Researcher: The target is a large polyvalent protein-associated domain-containing protein from Bacteroides.

Target sequence: MNKMTKNNIAMINREPGFRYRLLSRLQSDCDYYLGNGNRCKKHLWAGDEQEQINLMIELHNSFGPDKKPEWLTMDEILEYRNKMVATT

Starting nanobody, numbered sequentially like the target: QVQLVESGGGLVQPGGSLRLSCAASGFDLDLYSMGWFRQDPGKEREFVAALSGVFGVTAYADSVKGRFTISRDNAKNTLYLQMNNPKPEDTAVYYCARIGNIGSSNTVSNVEYWGQGTQVTVSS

Predicted complex (target, then binder):
Amino acid sequence: MNKMTKNNIAMINREPGFRYRLLSRLQSDCDYYLGNGNRCKKHLWAGDEQEQINLMIELHNSFGPDKKPEWLTMDEILEYRNKMVATT
Amino acid sequence: QVQLVESGGGLVQPGGSLRLSCAASGFDLDLYSMGWFRQDPGKEREFVAALSGVFGVTAYADSVKGRFTISRDNAKNTLYLQMNNPKPEDTAVYYCARIGNIGSSNTVSNVEYWGQGTQVTVSS
């Protein structure tokens, strides 16, 4: 298991406040990447489109059904994936 | 609604093999962390194996490493546990589970949904 994957597993096990703030930061980075950031992956928290999306998916899943953030749905995360990550 | 339905349990000889299946419905299995747990009568459920949703990692209990393999078929929305070289101590009810997050503990406290269980009996 590589160092990035170990760090990501540690983050999804942090307290809920941290996980909400990180997920919000990841979304903001995606919005910038798709807009004024001109698709520059250096502006992504994870530094890589697929790793960014994978962390967002796992963070979102780490919340139970009644604890999901009101401001981000799984469908929206998957739409970021469609716009940011090559399908092949 | 989330449902997990295990199948493939039964009697197996020591040194043989058996594959358990878990058909998932109500969610896309490829987005979620999944696990297998097992239980002896009168004891707590114990962790067997887990597979992360998108991180690409697996975890195994020490007692099954090298013998059991967790996998999935996303097209069939089905999780598997391949049990090679089973031993009498592997006799238990096996449960499929959806886990909120894959972590270092992989305990029952991380389980969001349980299947009904399937009995595996390894003859002596």
């Amino acid at each position: 298991m590589n160092k990035m994957t170990k760090n990501n597993i540690a983050m999804i096990n942090r307290e809920p406040g941290f996980r909400y703030r990180l997920l919000s930061r990841l979304q903001s980075d995606c919005d910038y990447y798709l807009g004024n950031g001109n698709r520059c992956k250096k502006h992504l928290w994870a530094g890589d489109e697929q790793e960014q999306i994978n962390l967002m998916i796992e963070l979102h899943n780490s919340f139970g059904p009644d604890k999901k953030p009101e401001w981000l749905t799984m469908d929206e995360i998957l739409e970021y994936r469609n716009k940011m990550v090559a399908t092949t | 609604q989330v449902q997990l339905v295990e199948s493939g349990g039964g009697l197996v000889q020591p040194g043989g093999s058996l594959r358990l299946s878990c058909a998932a419905s109500g969610f896309d299995l490829d987005l979620y962390s999944m696990g297998w747990f097992r239980q002896d009568p009168g004891k707590e459920r114990e962790f067997v194996a887990a597979l992360s949703g998108v991180f690409g990692v697996t975890a195994y209990a020490d007692s099954v490493k090298g013998r059991f393999t967790i996998s999935r078929d996303n097209a069939k929305n089905t999780l598997y546990l391949q049990m090679n070289n089973p031993k009498p101590e592997d006799t238990a009810v096996y449960y499929c589970a959806r886990i909120g997050n894959i972590g270092s503990s992989n305990t029952v406290s991380n389980v969001e949904y349980w299947g009904q269980g399937t009995q595996v009996t390894v003859s002596s």

Modeller: All structures and binding outcomes here are computed, not measured.

Researcher: The first round changes the binder's serine 52 to leucine and glycine 103 to alanine. What happens?

Modeller: Computed binding goes down sharply. Ser52 in CDR2 only grazed the target's Glu58, and Gly103 in CDR3 its Ile9 and Asn13. The variant has no reliable placement, so the cause is unclear.

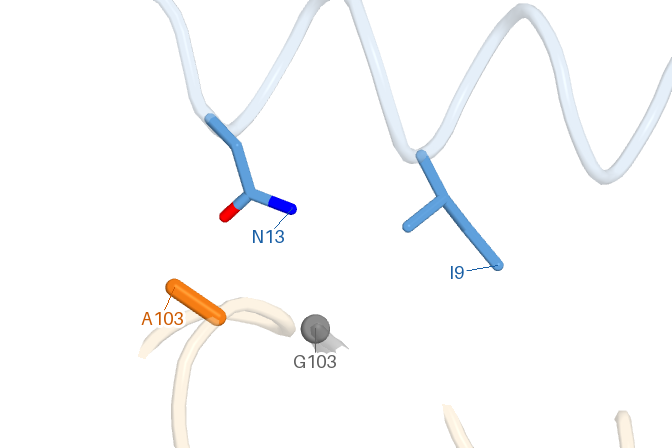
Glycine 103 to alanine near target Ile9 and Asn13, with old side chains gray, new ones orange and target residues blue. The close-ups each come from a single predicted structure, whose polar contacts are dashed; the description keeps to bonds found in a majority of the models.

Researcher: What about phenylalanine 55 to tyrosine with glycine 103 to phenylalanine?

Modeller: Computed binding goes up, making this the running best. Phe103 lies against the target's Ile9 and Ile12, and its backbone hydrogen-bonds to Asn13. Tyr55 in CDR2 gains target Thr5 but leaves Asn8, Ile12 and Leu55, while binder Gly53 and Val54 lose their backbone bonds to Glu58. Covering greasy isoleucines with a ring plausibly helps, though neither mutation is isolated.

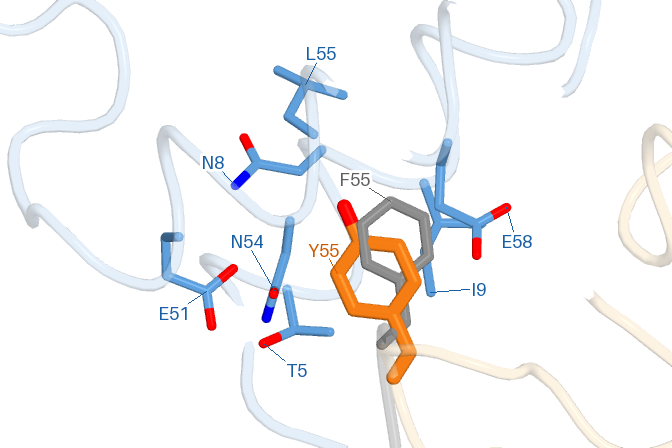
Phenylalanine 55 to tyrosine among target Thr5, Ile9, Asn54 and Glu58.

Researcher: And tyrosine 32 to glutamine with serine 104 to leucine?

Modeller: Computed binding goes down a long way. Tyr32 in CDR1 rested on the target's Asn61, and Ser104 in CDR3 skimmed Asn13. Losing the ring may matter, but the new arrangement is too uncertain to tell.

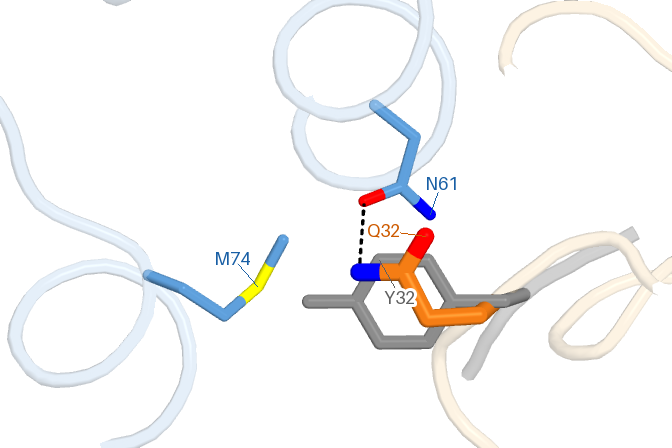
Tyrosine 32 to glutamine near target Asn61 and Met74.

Researcher: Suppose we change tyrosine 55 to leucine and phenylalanine 103 to leucine?

Modeller: Down goes computed binding. The binder's Leu55 keeps target Glu58 and gains Asn8, but loses Thr5, Ile9 and Asn54. Leu103 retains only Ile9. Leucines probably cover less of these helices than rings do.

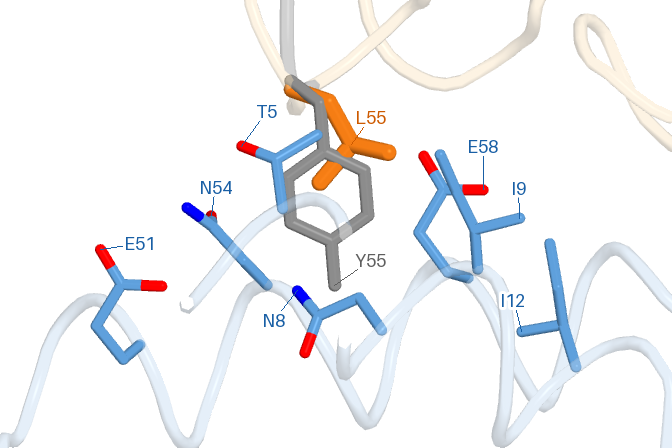
Tyrosine 55 to leucine near target Thr5, Asn8, Ile9 and Glu58.

Researcher: How about glycine 100 to leucine with serine 104 to aspartate?

Modeller: Computed binding goes up greatly, giving a new running best. In CDR3, Gly100 hardly reached the target's Asn61 and Ser62; Leu100 settles against Ser62 and Gly64. Asp104 makes no lasting contact. Binder Gly53 and Val54 regain their bonds to Glu58, and Tyr55 bonds to target Leu55's backbone, though binder Asn101 loses its bond to Asn13. Leucine filling empty space is a likely reason, but aspartate could contribute indirectly.

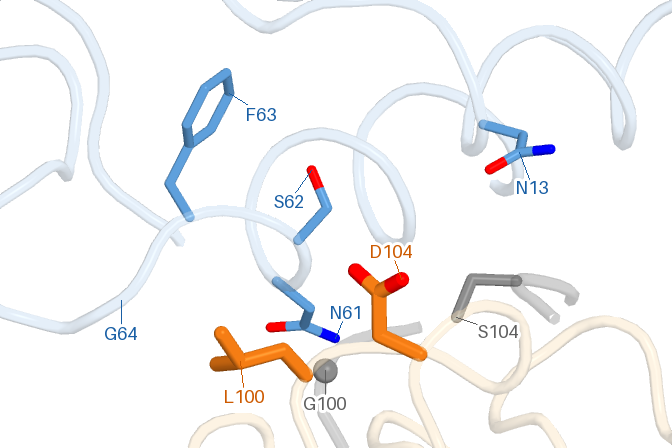
Glycine 100 to leucine and serine 104 to aspartate, with target Asn13, Ser62 and Gly64.

Researcher: What does serine 52 to threonine do alone?

Modeller: It sends computed binding far down, with no trustworthy pose. Ser52's faint contact with target Glu58 doesn't explain that; perhaps the loop has no room for an extra methyl.

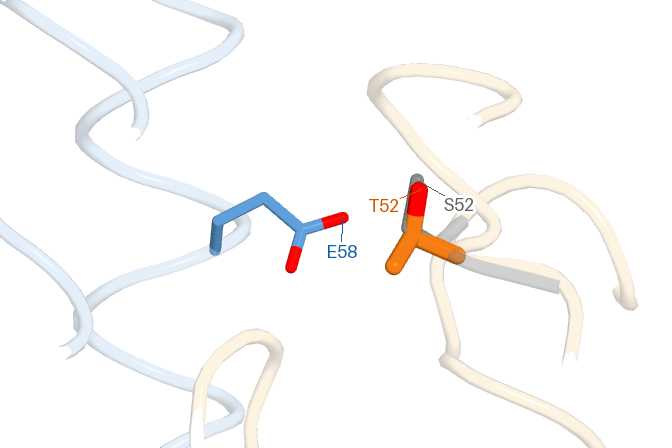
Serine 52 to threonine near target Glu58, overlaid on the earlier design's pose.

Researcher: And tyrosine 32 to threonine?

Modeller: Computed binding goes down steeply. Thr32 scarcely reaches the target's Asn61, suggesting that the ring's broad face matters. New contacts from binder Tyr55 and Asn101 to target Ile12 don't compensate.

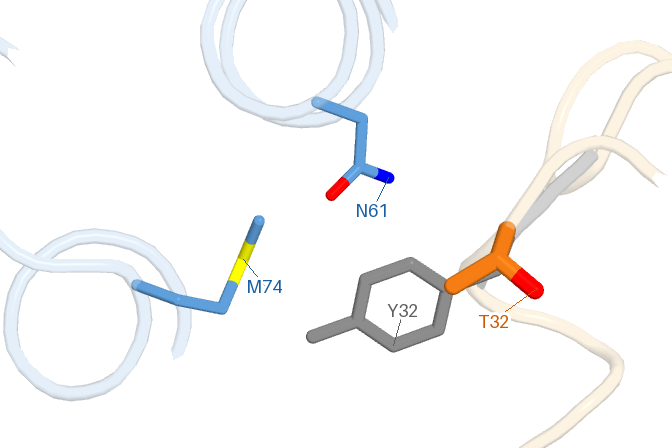
Tyrosine 32 to threonine beside target Asn61 and Met74.

Researcher: Next is tyrosine 55 to glutamine with phenylalanine 103 to tryptophan.

Modeller: The pair takes computed binding far down. Gln55 loses tyrosine's packing and hydrogen bond, merely brushing the target. Trp103 keeps target Ile9 but loses Ile12 and Asn13, so a bigger ring covers no more here. The binder's backbone bonds to Glu58 also go, despite gains at target Asn13 and Pro65.

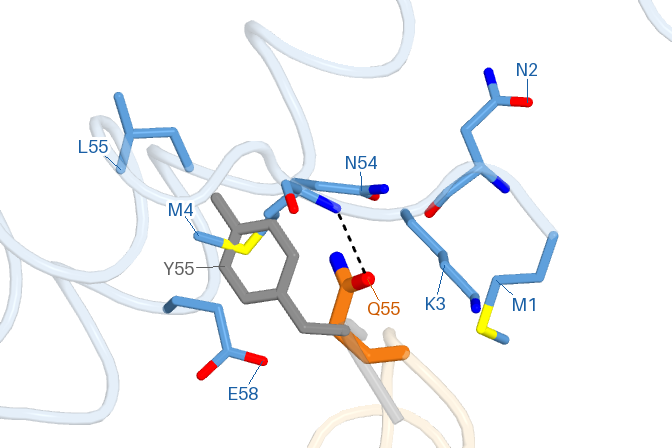
Tyrosine 55 to glutamine near target Asn2, Met4, Asn54 and Glu58.

Researcher: What follows from leucine 31 to histidine?

Modeller: Computed binding goes down heavily, and the placement becomes uncertain. Leu31 in CDR1 touched the target's Leu78 while its backbone bonded to Asn61. A polar ring may suit that greasy neighbour poorly.

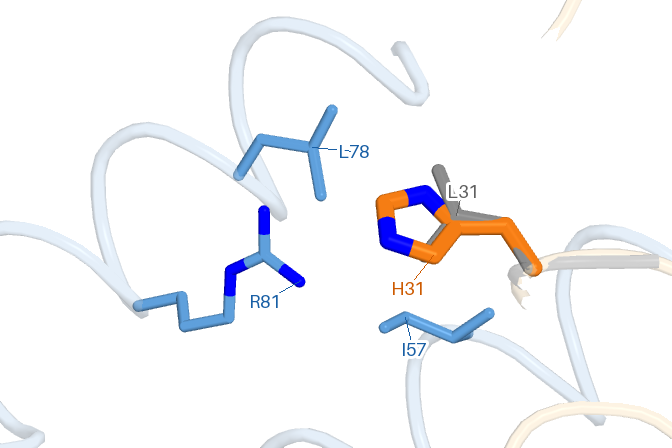
Leucine 31 to histidine near target Ile57, Leu78 and Arg81, overlaid on the earlier design's pose.

Researcher: Take glycine 53 to isoleucine with valine 54 to proline.

Modeller: Computed binding goes far down, without a dependable pose. Both original backbones bonded to the target's Glu58, and Val54 nestled against target Asn54, Ile57 and Glu58. Proline has no backbone NH to donate, and isoleucine may crowd the loop.

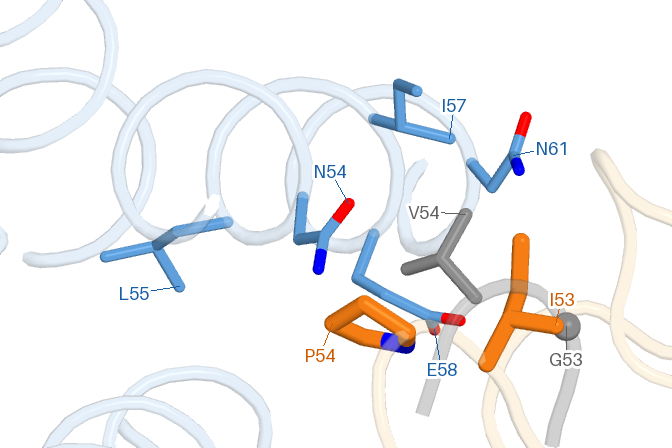
Glycine 53 to isoleucine and valine 54 to proline near target Ile57 and Glu58, overlaid on the earlier design's pose.

Researcher: And just glycine 53 to tyrosine?

Modeller: Computed binding again goes down sharply, with no clear placement. Glycine's small size and flexibility may be what lets this backbone reach the target's Glu58.

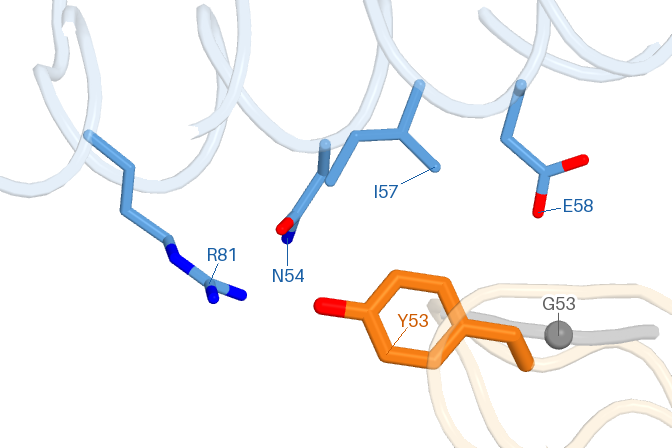
Glycine 53 to tyrosine near target Asn54, Ile57, Glu58 and Arg81.

Researcher: What of tyrosine 32 to histidine with valine 54 to asparagine?

Modeller: Together they bring computed binding down a long way. His32 only grazes the target's Asn61. The binder's Asn54 keeps valine's neighbours, but bonds to Glu58 through its side chain instead of its backbone. The smaller ring, or polarity beside target Ile57, could be responsible.

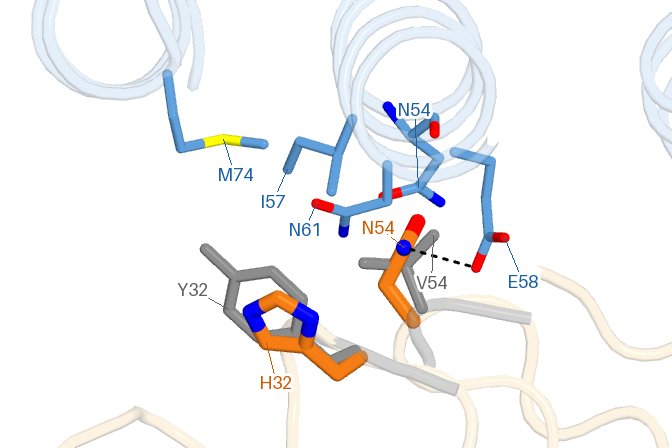
Tyrosine 32 to histidine and valine 54 to asparagine, with target Ile57, Glu58 and Asn61.

Researcher: How does leucine 100 to threonine fare?

Modeller: Computed binding goes down substantially. Thr100 keeps the target's Ser62 but loses Gly64, and binder Gly53 and Tyr55 lose their hydrogen bonds. Leucine's fit may steady the wider interface.

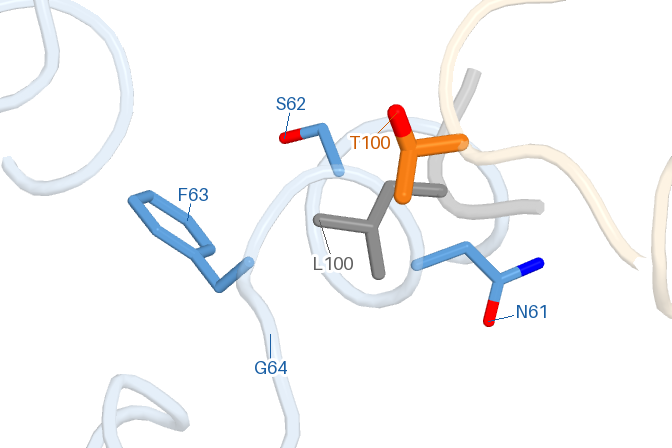
Leucine 100 to threonine beside target Ser62, Phe63 and Gly64.

Researcher: And asparagine 101 to threonine?

Modeller: Computed binding goes up, and this becomes the running best. Asn101 in CDR3 leaned on the target's Ile12; Thr101 touches Ser62 as well, and binder Leu100 now reaches Phe63. A compact, methyl-bearing side chain seems to fit better between those helices.

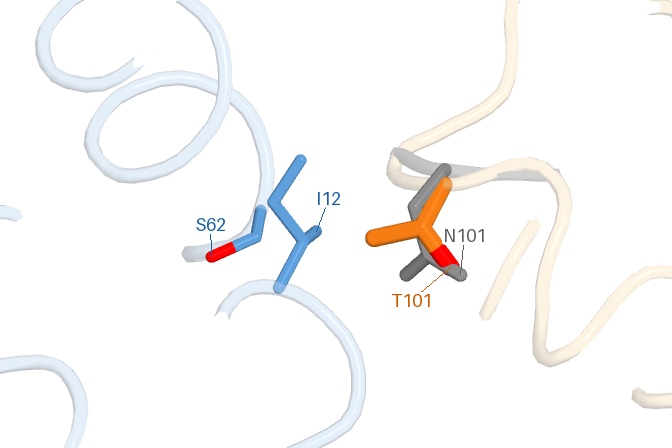
Asparagine 101 to threonine with target Ile12 and Ser62.

Researcher: What about leucine 100 to glutamine?

Modeller: That drives computed binding far down. Gln100 keeps the target's Gly64 but loses Ser62 and Phe63. As glutamine is long enough, leucine's nonpolar, branched shape probably matters too.

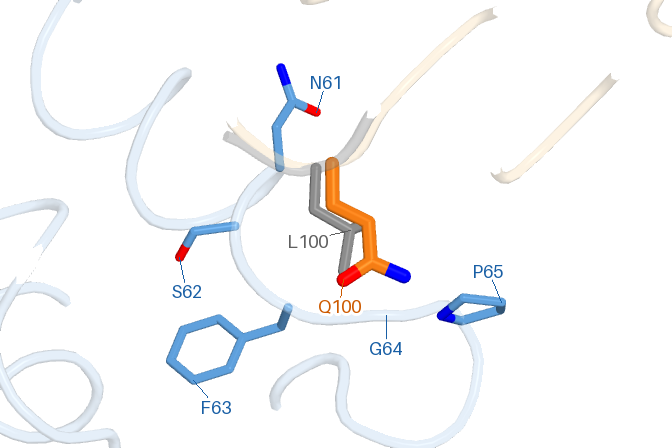
Leucine 100 to glutamine near target Ser62, Phe63 and Gly64.

Researcher: Now serine 52 to arginine with tyrosine 55 to isoleucine?

Modeller: Computed binding goes down drastically, leaving no credible pose. Arginine might seem a partner for the target's Glu58, but every larger residue tried there has accompanied an uncertain placement. Isoleucine also removes Tyr55's ring and hydroxyl, so either mutation could be the cause.

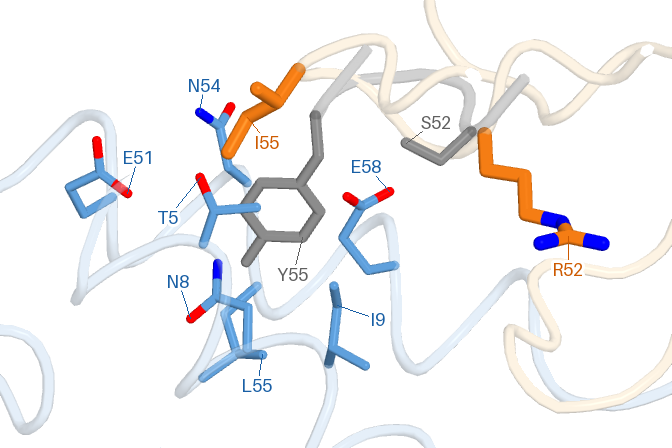
Serine 52 to arginine and tyrosine 55 to isoleucine near target Ile9, Leu55 and Glu58.

Researcher: And tyrosine 32 to asparagine with phenylalanine 103 to histidine?

Modeller: Computed binding goes down markedly. Asn32 hardly meets the target's Asn61, and His103 keeps Asn13 but leaves both isoleucines, perhaps being too polar. Binder Leu31 gains Ile57, but Gly53 and Tyr55 lose their bonds and Leu100 loses Phe63.

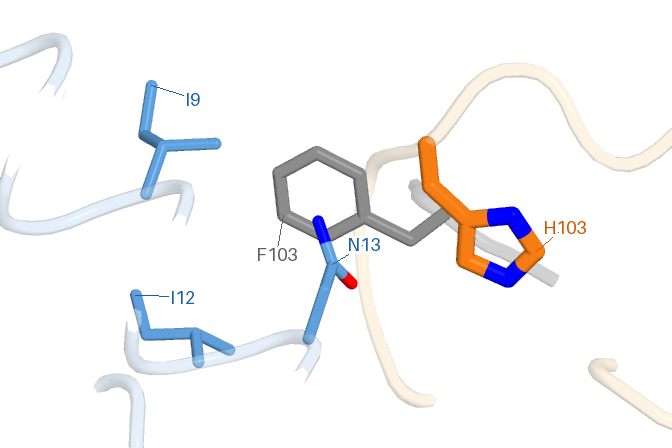
Phenylalanine 103 to histidine near target Ile9, Ile12 and Asn13.

Researcher: What about valine 54 to serine with phenylalanine 103 to isoleucine?

Modeller: Computed binding goes far down. Ser54 adds a hydrogen bond to the target's Glu58 but loses Ile57. Ile103 bonds to Asn13 through its backbone, yet leaves Ile9 and Ile12. Binder Tyr55 gains a bond to Asn8, while Leu100 loses Phe63. The added hydrogen bonds apparently cannot replace the nonpolar packing.

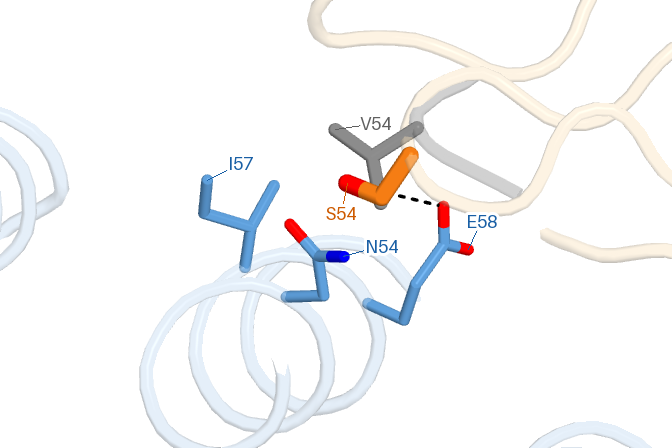
Valine 54 to serine beside target Asn54, Ile57 and Glu58.

Researcher: Which design is best overall?

Modeller: The one carrying Tyr55, Leu100, Thr101, Phe103 and Asp104. Its computed binding is far above the start's, and its interface is predicted with confidence.

Final sequence: QVQLVESGGGLVQPGGSLRLSCAASGFDLDLYSMGWFRQDPGKEREFVAALSGVYGVTAYADSVKGRFTISRDNAKNTLYLQMNNPKPEDTAVYYCARILTIFDSNTVSNVEYWGQGTQVTVSS

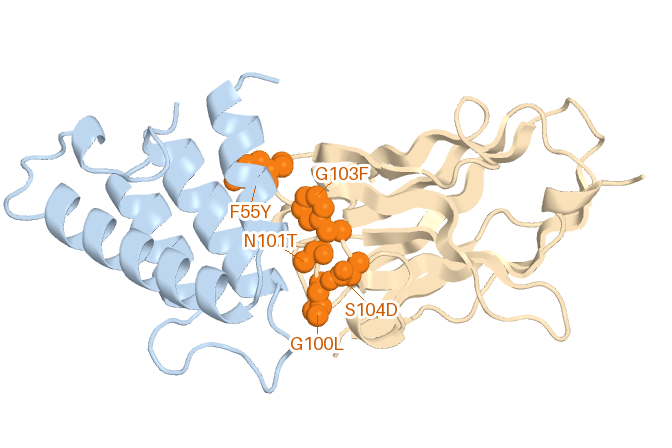
The final complex, with the target pale blue, the binder pale orange and side chains that differ from the start as orange spheres.

Researcher: So what does this target want from a binder?

Modeller: The predictions favor well-fitted nonpolar contacts around a few hydrogen bonds. In CDR1, they favor Leu31 against the target's Leu78 and Tyr32's large ring against Asn61. In CDR2, they favor a small Ser52, then Gly53 and Val54 offering their backbones to target Glu58, with valine covering Ile57. Binder Tyr55 spans target Thr5, Ile9, Ile12, Asn54 and Glu58, and bonds to Leu55's backbone. In CDR3, they favor Leu100 along the target's Ser62 to Gly64, compact Thr101 between Ile12 and Ser62, and Phe103 over Ile9 and Ile12.

They disfavor extra bulk at binder positions 52 and 53, polar replacements at 31 and 100, and smaller residues at 32. Replacing Val54, Tyr55 or Phe103 also looks unfavorable, though those changes appear only in pairs.